# Reading a nanobody interface through its mutations

The target is a carrier domain-containing protein, or possibly one domain of it: MNKGPVTDEAICQIIGSVIPKAAARGGITPDMDLRADLGIDSLALMSIVFVLEEQVGIDAFSKVEQFVGAEAVSDIIDIVRQS

The starting binder is a 126-residue nanobody: QVQLVESGGGPVEAGGSLRLSCAASGRTSDKMHYAWFRQAPGKEREFLSVLLWDDNSSSIADSVKGRFTMSRDPAKITVYLQMNGLKPEDTAVYYCAALSNGYFSSYEEMLRSFDWGQGTQVTVSS

Folding the sequences together gives this model.
């Protein structure tokens, strides 16, 4: 049940849950820049990876290098989907 | 900066257990995350587990899931790695890391930004 295909919206909600509320104001969209638009730092990035591993059930920790290289929300979505 | 001191390593028989400790001091924060890594001879540093201090939630790498557990002592700034069912392939230097806040263009750059302990040797005999 919890292992069904994850939606783009669900991934965006995960990202929003681990960043400051002010940074998430107005919602999160795939075109947003992780650094410039959302202020995602190493702590937020590791929190995203952690939540993806737990909630989505993918092996997110094996892809941490790809997550660090991501520039936009759409890049996070792409990494998740290649699992 | 955060200073980290690992302890609890040493020789152990296969099938045995060890509990590693990592005591943090200096400029610590409830917002920090703490992680365990290990490095076997000739290999790259391998991620094992992370603990989100404020949430007291943790995750364990698949390679050791079911055998290793990460925990904390909230009365001290100390994290633990409980290692059960040890195998010779678990032989490595085990490192504690405090995850720094920052922006990075590569995984290697991110790792260089962490505060690392000195490491503690675990040697598992067959």
């Amino acid at each position: 049940m919890n292992k069904g295909p994850v939606t783009d919206e669900a991934i965006c909600q995960i990202i929003g849950s681990v960043i400051p509320k002010a940074a998430a104001r107005g919602g999160i969209t795939p075109d947003m820049d992780l650094r410039a638009d959302l202020g995602i730092d190493s702590l937020a990035l590791m929190s995203i990876v952690f939540v993806l591993e737990e909630q989505v059930g993918i092996d997110a920790f094996s892809k941490v290098e790809q997550f660090v290289g991501a520039e936009a929300v759409s890049d996070i979505i792409d990494i998740v989907r290649q699992s | 900066q955060v200073q980290l001191v690992e302890s609890g390593g040493g020789p152990v028989e296969a099938g045995g257990s060890l509990r590693l400790s990592c005591a943090a001091s200096g400029r610590t924060s409830d917002k920090m995350h703490y992680a365990w890594f290990r490095q076997a001879p000739g290999k790259e540093r391998e991620f094992l587990s992370v603990l989100l201090w404020d949430d007291n939630s943790s995750s364990i790498a698949d390679s050791v899931k079911g055998r290793f557990t990460m925990s904390r002592d909230p009365a001290k700034i100390t994290v633990y790695l409980q290692m059960n069912g040890l195998k010779p392939e678990d032989t490595a230097v085990y490192y504690c890391a405090a995850l720094s806040n920052g922006y990075f263009s590569s995984y290697e750059e991110m790792l260089r930004s962490f505060d690392w302990g000195q490491g503690t040797q675990v040697t598992v005999s067959s």

The target site comprises helical residues R35, S42, L43, M46, S47, F50, E53, F61, V64, E65, V68 and G69, and loop residues G39, I40, D41 and D59. Numbering is sequential along each chain, with no antibody scheme applied.

Every structure and every effect on binding here is computed, with nothing measured. Each variant is built on, and compared with, the best design so far, called the reference. All mutations are in the binder. The first reference is the starting nanobody, which the model cannot place reliably on the target.

## S58I and F104W

What happens when CDR2 and CDR3 each receive a larger nonpolar side chain?

Prediction: The variant ranks worse, and the starting design stays. Neither has a dependable pose, so contacts cannot explain the difference.

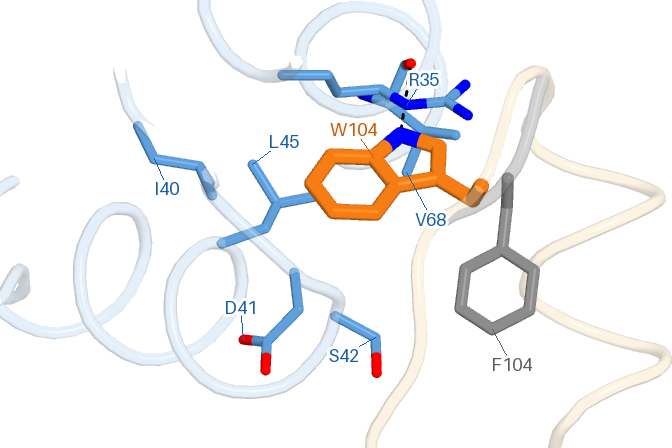
F104W near target R35, D41, S42 and V68, with the old side chain gray, the new one orange and target residues blue. These views use one predicted model apiece and draw its polar contacts as dashes; the text goes by what most predictions agree on, which may be fewer bonds.

## S57A, N101P and Y107W

How do a CDR2 alanine and a CDR3 proline and tryptophan fare?

Prediction: This variant ranks better and becomes the reference. A defined pose appears, with A57 against target V18 and P101 against target D41. W107 rests on target M46, F61 and V64, and its backbone hydrogen-bonds to target E65. The broad indole plausibly suits this nonpolar patch, and proline may stiffen the loop, but the three mutations share the credit.

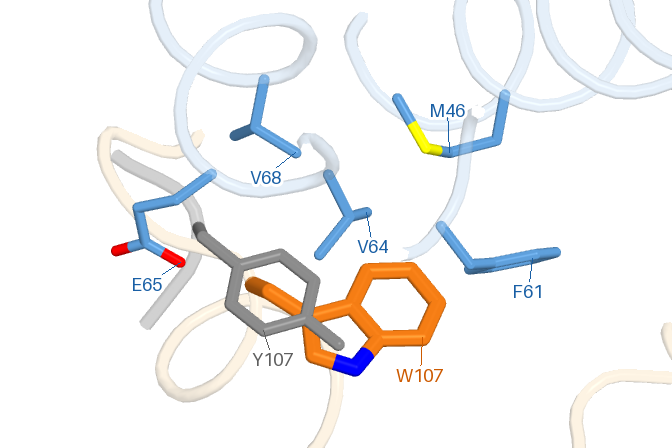
Y107W with target M46, F61, V64 and E65.

## H33Y, D54S and S59R

What follows from a CDR1 tyrosine plus two charge changes in CDR2?

Prediction: The result ranks worse and is dropped, its pose now uncertain. In the reference, H33 hydrogen-bonds to target D41 and touches L43, while D54 only grazes target P20. Binder S59 hydrogen-bonds to target S47 and lies against F50. Tyrosine and arginine may be too large to preserve these close contacts.

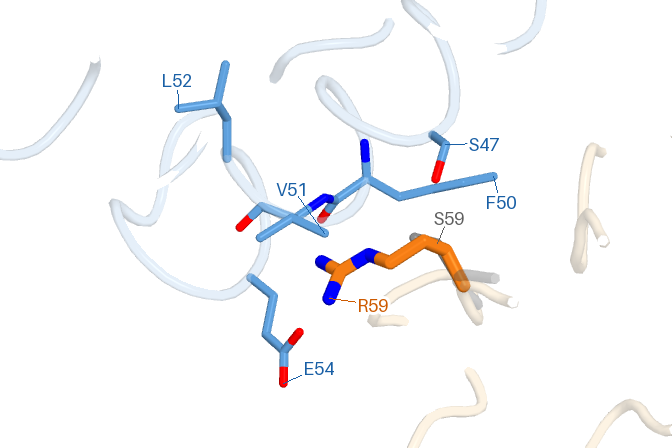
S59R laid onto the reference pose, near target S47 and F50.

## L52I and F104G

Suppose a CDR2 leucine becomes its isomer and CDR3 loses a ring?

Prediction: The pair ranks far worse and is discarded, with no reliable placement. Reference L52 touches target A44, while F104 lies against target S42 and hydrogen-bonds to it through the backbone. Glycine keeps that backbone but removes the ring, perhaps loosening the loop.

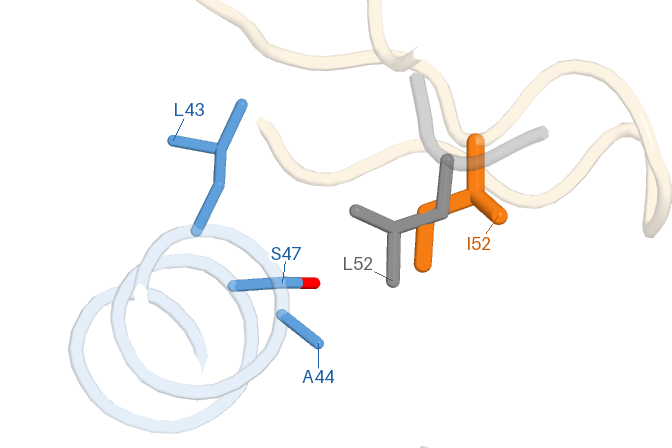
L52I laid onto the reference pose, near target L43, A44 and S47.

## L52V, Y103L and W107M

What if CDR2's leucine shortens and two CDR3 aromatics turn aliphatic?

Prediction: Ranking far worse, this variant is set aside. Its pose is unresolved, whereas the reference has L52 on target A44, Y103 across target R35, I40 and D41, and W107 on its nonpolar patch. Leucine and methionine are hydrophobic but may not replace the rings' flat surfaces.

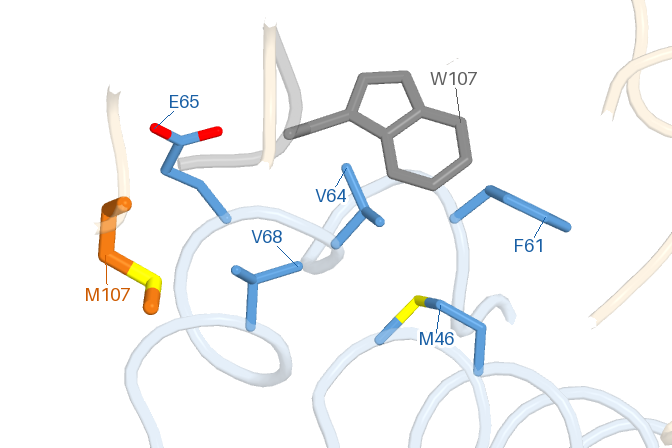
W107M laid onto the reference pose, near target M46, F61 and V64.

## P101Y and M110W

How does CDR3 respond to two additional aromatic rings?

Prediction: The design ranks far worse, and the reference stands. P101 on target D41 and M110 on target S42 and L43 give way to an uncertain pose. The rings may crowd this stretch, and replacing proline removes a backbone restraint.

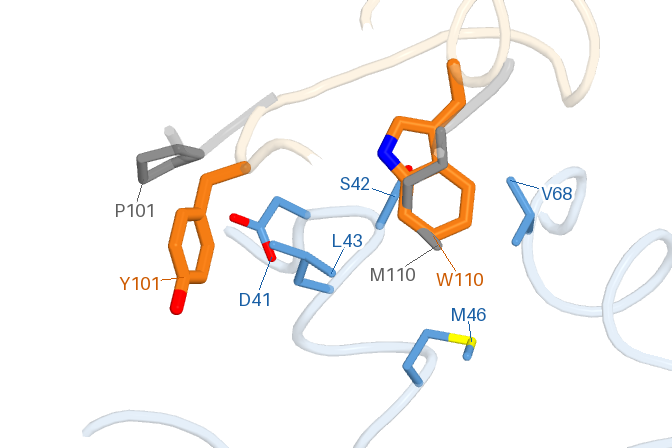
M110W and P101Y with target D41, S42, L43 and M46.

## H33L and S100R

What comes of a leucine in CDR1 and an arginine in CDR3?

Prediction: The combination ranks better and is the new reference. Where H33 hydrogen-bonds to target D41, L33 instead nestles against target L43 and M46, a sensible match of nonpolar side chains. R100 just brushes target S42, while S100 has no steady contact.

The pose also shifts. Binder F47 leaves target M46 and F50 for V64, binder V50 moves from target L43 to F61, and binder K31 reaches target L43. The gain may reflect this whole rearrangement.

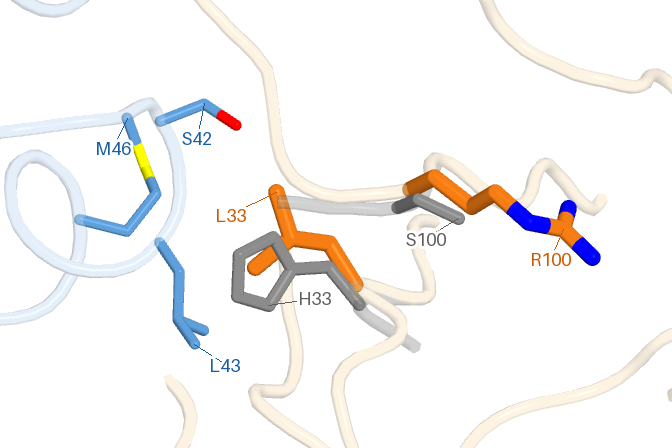
H33L and S100R near target S42, L43 and M46, with the old binder laid onto the new pose.

## L33Y, L52V and S59E

How do a larger CDR1 residue, a shorter leucine replacement and a CDR2 acid combine?

Prediction: They rank far worse and are not kept; the pose becomes unreliable. In the reference, L33 and L52 share target L43 and M46, with L52 also reaching S47 and F50. Binder S59 touches target F50 and F61 and hydrogen-bonds to E53. Glutamate could repel that acid, and valine may lack leucine's reach.

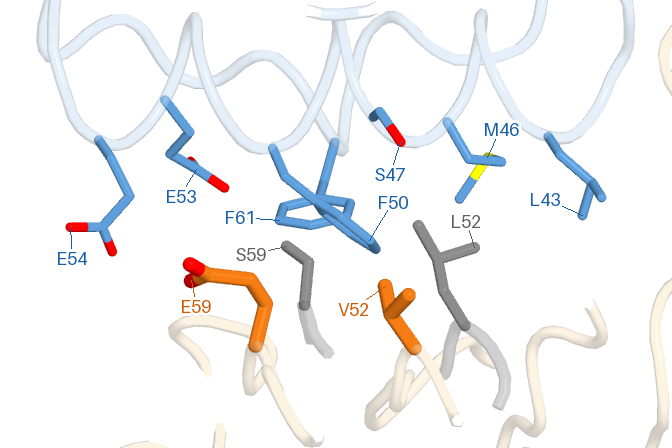
S59E and L52V with target L43, M46, S47, F50 and E53.

## G102L and Y103Q

What happens when neighboring CDR3 residues become leucine and glutamine?

Prediction: This pair ranks far worse and is dropped, with no settled pose. Reference G102 hydrogen-bonds through its backbone to both the backbone and side chain of target S42. Y103 spans target R35, G39, I40 and D41 and hydrogen-bonds to the G39 backbone. Glutamine can form hydrogen bonds too, but offers no ring to cover that loop.

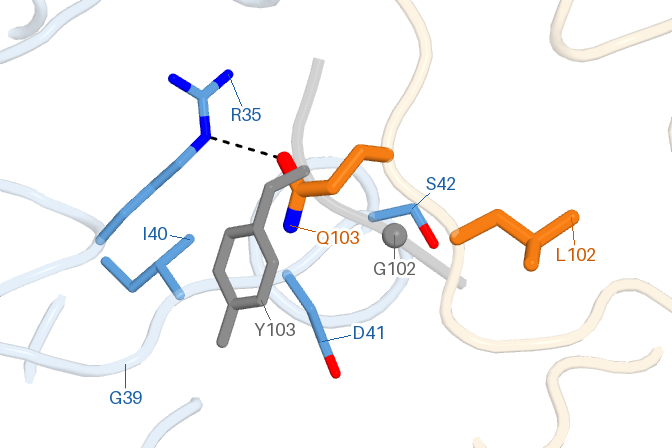
Y103Q and G102L with target R35, G39, I40, D41 and S42.

## G102Y, F104K and S106D

Suppose CDR3 gains a tyrosine and two opposite charges?

Prediction: The variant ranks far worse, leaving the reference in place. It cannot be positioned with confidence. G102 and F104 both meet target S42 in the reference, while S106 only skims target V68. Bulk at 102 or a flexible, charged chain at 104 could disturb the fit around target S42.

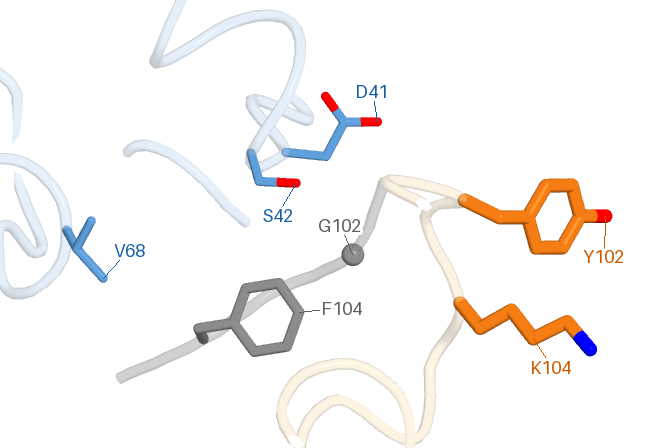
F104K and G102Y laid onto the reference pose, near target D41, S42 and V68.

## L52K and Y103P

What do a CDR2 lysine and a second CDR3 proline do?

Prediction: Together they rank far worse and are discarded, leaving no clear pose. Lysine would put a charge where L52 meets mostly nonpolar target L43, M46 and F50. Proline lacks the ring and hydroxyl that Y103 presents to the target loop around G39.

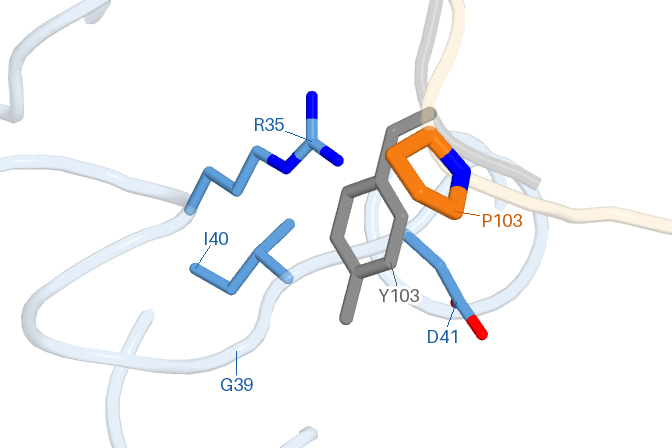
Y103P laid onto the reference pose, near target R35, G39, I40 and D41.

## G102S and F104S

How do two serines fare in CDR3?

Prediction: The design ranks far worse, so the reference remains. Both original residues contact target S42, and the variant has no dependable pose. Serine could in principle keep G102's backbone bonds, so the loss of F104's ring is a plausible, unproven cause.

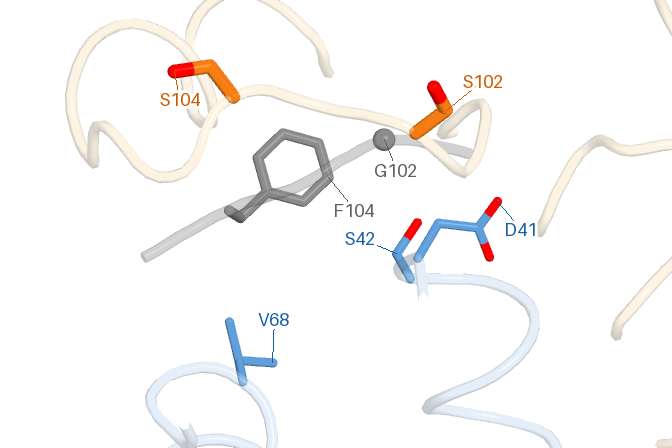
G102S and F104S laid onto the reference pose, near target D41, S42 and V68.

## L52F, G102N and F104G

What if CDR2 gains a ring while CDR3 loses one and takes an asparagine?

Prediction: This set ranks far worse and is left behind, its placement uncertain. Phenylalanine may fit poorly where L52 sits among target L43, M46, S47 and F50. The other two mutations alter residues touching target S42, again removing F104's ring.

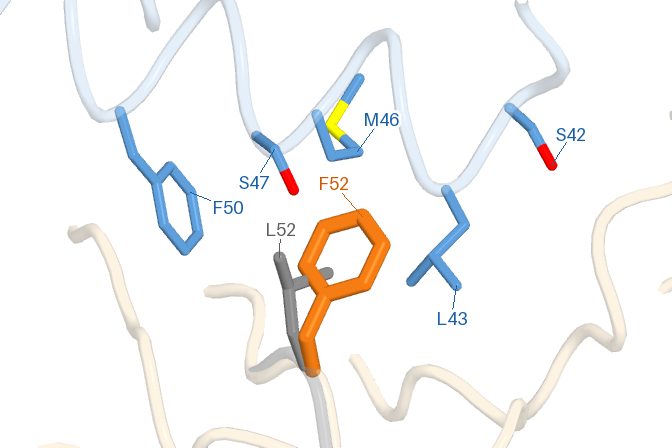
L52F laid onto the reference pose, near target L43, M46, S47 and F50.

## S58N and G102D

What follows from an asparagine in CDR2 and an aspartate in CDR3?

Prediction: The variant ranks better and takes over as the reference. N58 grazes target F50 just as serine does, and D102 keeps glycine's backbone bonds to target S42. Binder K31 loses target L43, and binder V50 loses target F61. These contacts do not explain the gain. They do show that 102 can carry a side chain, and every earlier mutation there came with a change at 103 or 104.

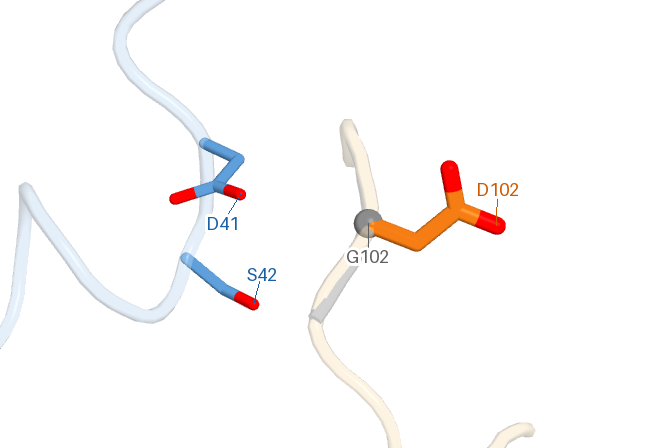
G102D with target D41 and S42.

## P101Y and Y103F

Suppose one CDR3 position gains a tyrosine and another loses its hydroxyl?

Prediction: The pair ranks far worse and is dropped, without a trustworthy pose. Reference P101 now lies on target L43, where tyrosine may be too bulky. Phenylalanine keeps the ring at 103, but its side chain cannot hydrogen-bond to target G39. Either change could be responsible.

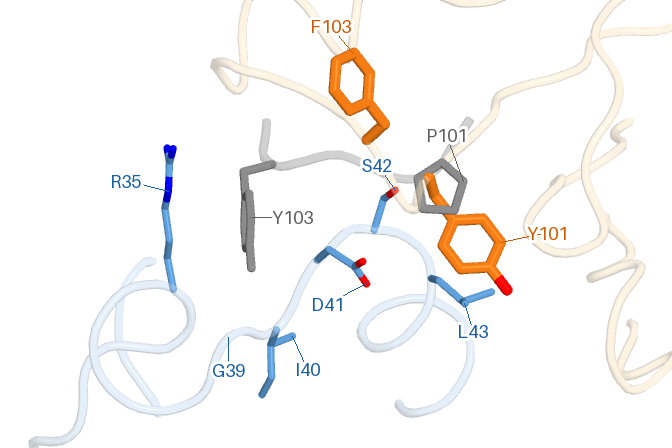
Y103F and P101Y laid onto the reference pose, near target G39, I40, D41 and L43.

## L33H and V50T

How does histidine's return to CDR1 combine with a CDR2 threonine?

Prediction: The result ranks worse and is not adopted. H33 regains its hydrogen bond to target D41 and touches L43, but lacks leucine's contact with M46. Binder T50 leaves target F50 for L43 and S47, hydrogen-bonding to the latter.

As the pose shifts, binder L52 and A57 lose target F50, and binder F47 trades target V64 for F50. L52 picks up target A44, and binder N56 reaches target P20. The new hydrogen bonds apparently do not make up for the altered nonpolar packing.

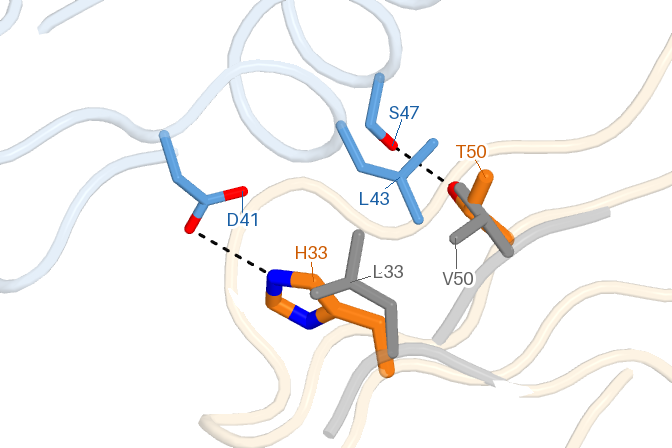
L33H and V50T near target D41, L43 and S47, with the old binder laid onto the new pose.

## V50R, S106K and W107F

What comes of two positive charges and a smaller ring, spread over CDR2 and CDR3?

Prediction: Far worse is how this variant ranks, and the reference holds. No reliable pose emerges. Arginine replaces a compact valine against target F50, and lysine replaces a serine skimming target V68. Phenylalanine may also cover less of target V64, E65 and V68 than W107 does.

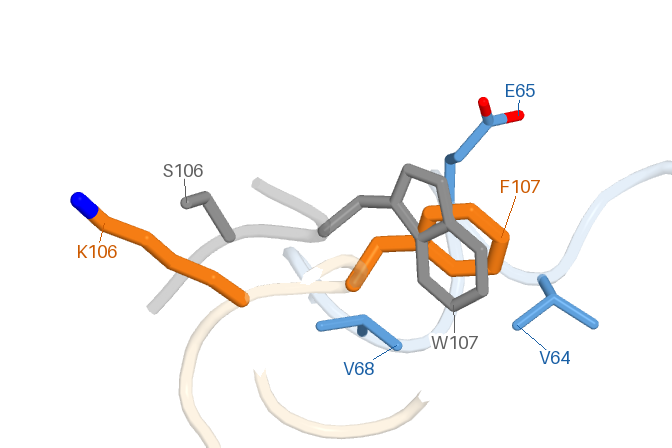
W107F and S106K with target V64, E65 and V68.

## P101D, D102N and Y103W

What happens when three consecutive CDR3 residues change?

Prediction: The trio ranks far worse and is discarded, its pose in doubt. Aspartate would place a charge where P101 touches target L43. Asparagine could keep the backbone bonds to target S42, but tryptophan may not reproduce Y103's fit and hydrogen bond at target G39.

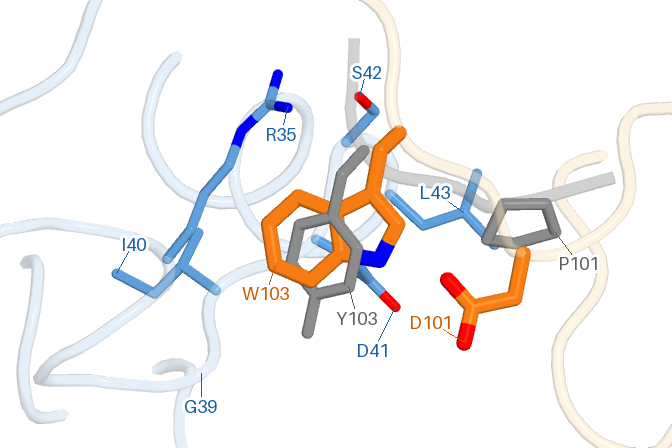
Y103W and P101D with target R35, G39, I40, D41 and L43.

## V50H, Y103N and F104V

How does a CDR2 histidine fare alongside two smaller CDR3 residues?

Prediction: The variant ranks far worse and is not kept. N103 only brushes target R35, losing tyrosine's broad contact and hydrogen bond. V104 merely skims target R35, S42 and V68, whereas phenylalanine rests on S42. Binder H50 keeps valine's contact with target F50 and adds a hydrogen bond to S47.

The pose shifts, and binder K31 forms a salt bridge with target D41. However, binder L33, F47 and L52 lose target L43, V64 and F50, respectively, although L33 and F47 pick up F50. Polar gains again seem not to offset lost packing.

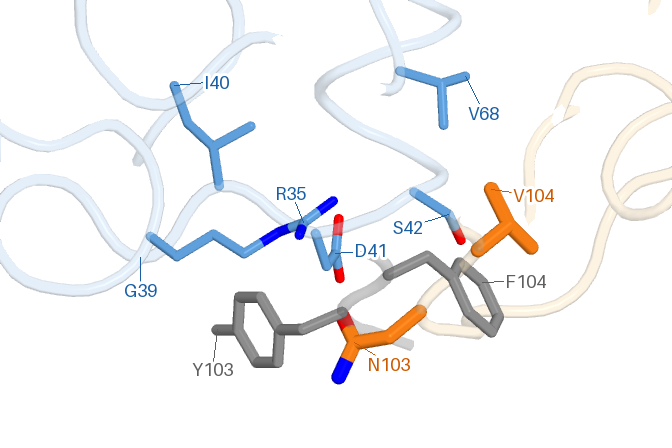
Y103N and F104V with target R35, G39, I40, D41, S42 and V68.

## The final design

The best design is the S58N and G102D variant, which also carries H33L, S57A, S100R, N101P and Y107W: QVQLVESGGGPVEAGGSLRLSCAASGRTSDKMLYAWFRQAPGKEREFLSVLLWDDNANSIADSVKGRFTMSRDPAKITVYLQMNGLKPEDTAVYYCAALRPDYFSSWEEMLRSFDWGQGTQVTVSS

It ranks far better than the start and has a confidently predicted interface, though whether it really binds is unknown.

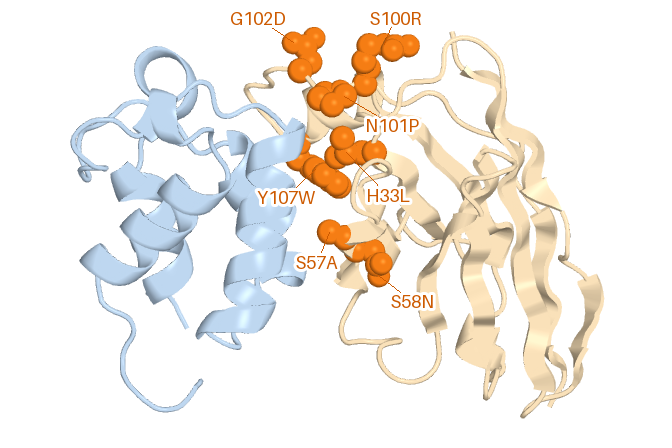
The whole final complex, with the target pale blue, the binder pale orange and side chains that differ from the start as orange spheres.

## What this target wants

Because mutations always come in groups, preferences at single positions are inferences.

The predictions favor nonpolar coverage of the target's helices. Binder L33, L52 and P101 gather around target L43. Compact binder V50 and A57 join L52 at target F50, while binder S59 adds a hydrogen bond to target E53. Framework F47 covers target F61 and V64, with framework A61 also on F61. A large ring, binder W107, lies across target V64, E65 and V68, and binder M110 also meets V68.

Around target R35 and G39 to S42, the predictions favor a specific CDR3 shape: proline at 101, a backbone at 102 that bonds to target S42 (glycine or aspartate), tyrosine at 103 and phenylalanine at 104. Every variant that replaces P101, L52, Y103, F104 or W107 ranks lower than its reference.

The predictions disfavor shrinking those aromatics, putting charges on the nonpolar patches or at binder position 59, and trading packing for extra polar bonds. Binder D62 remains close to the like-charged target D59, a possible liability that no variant tests.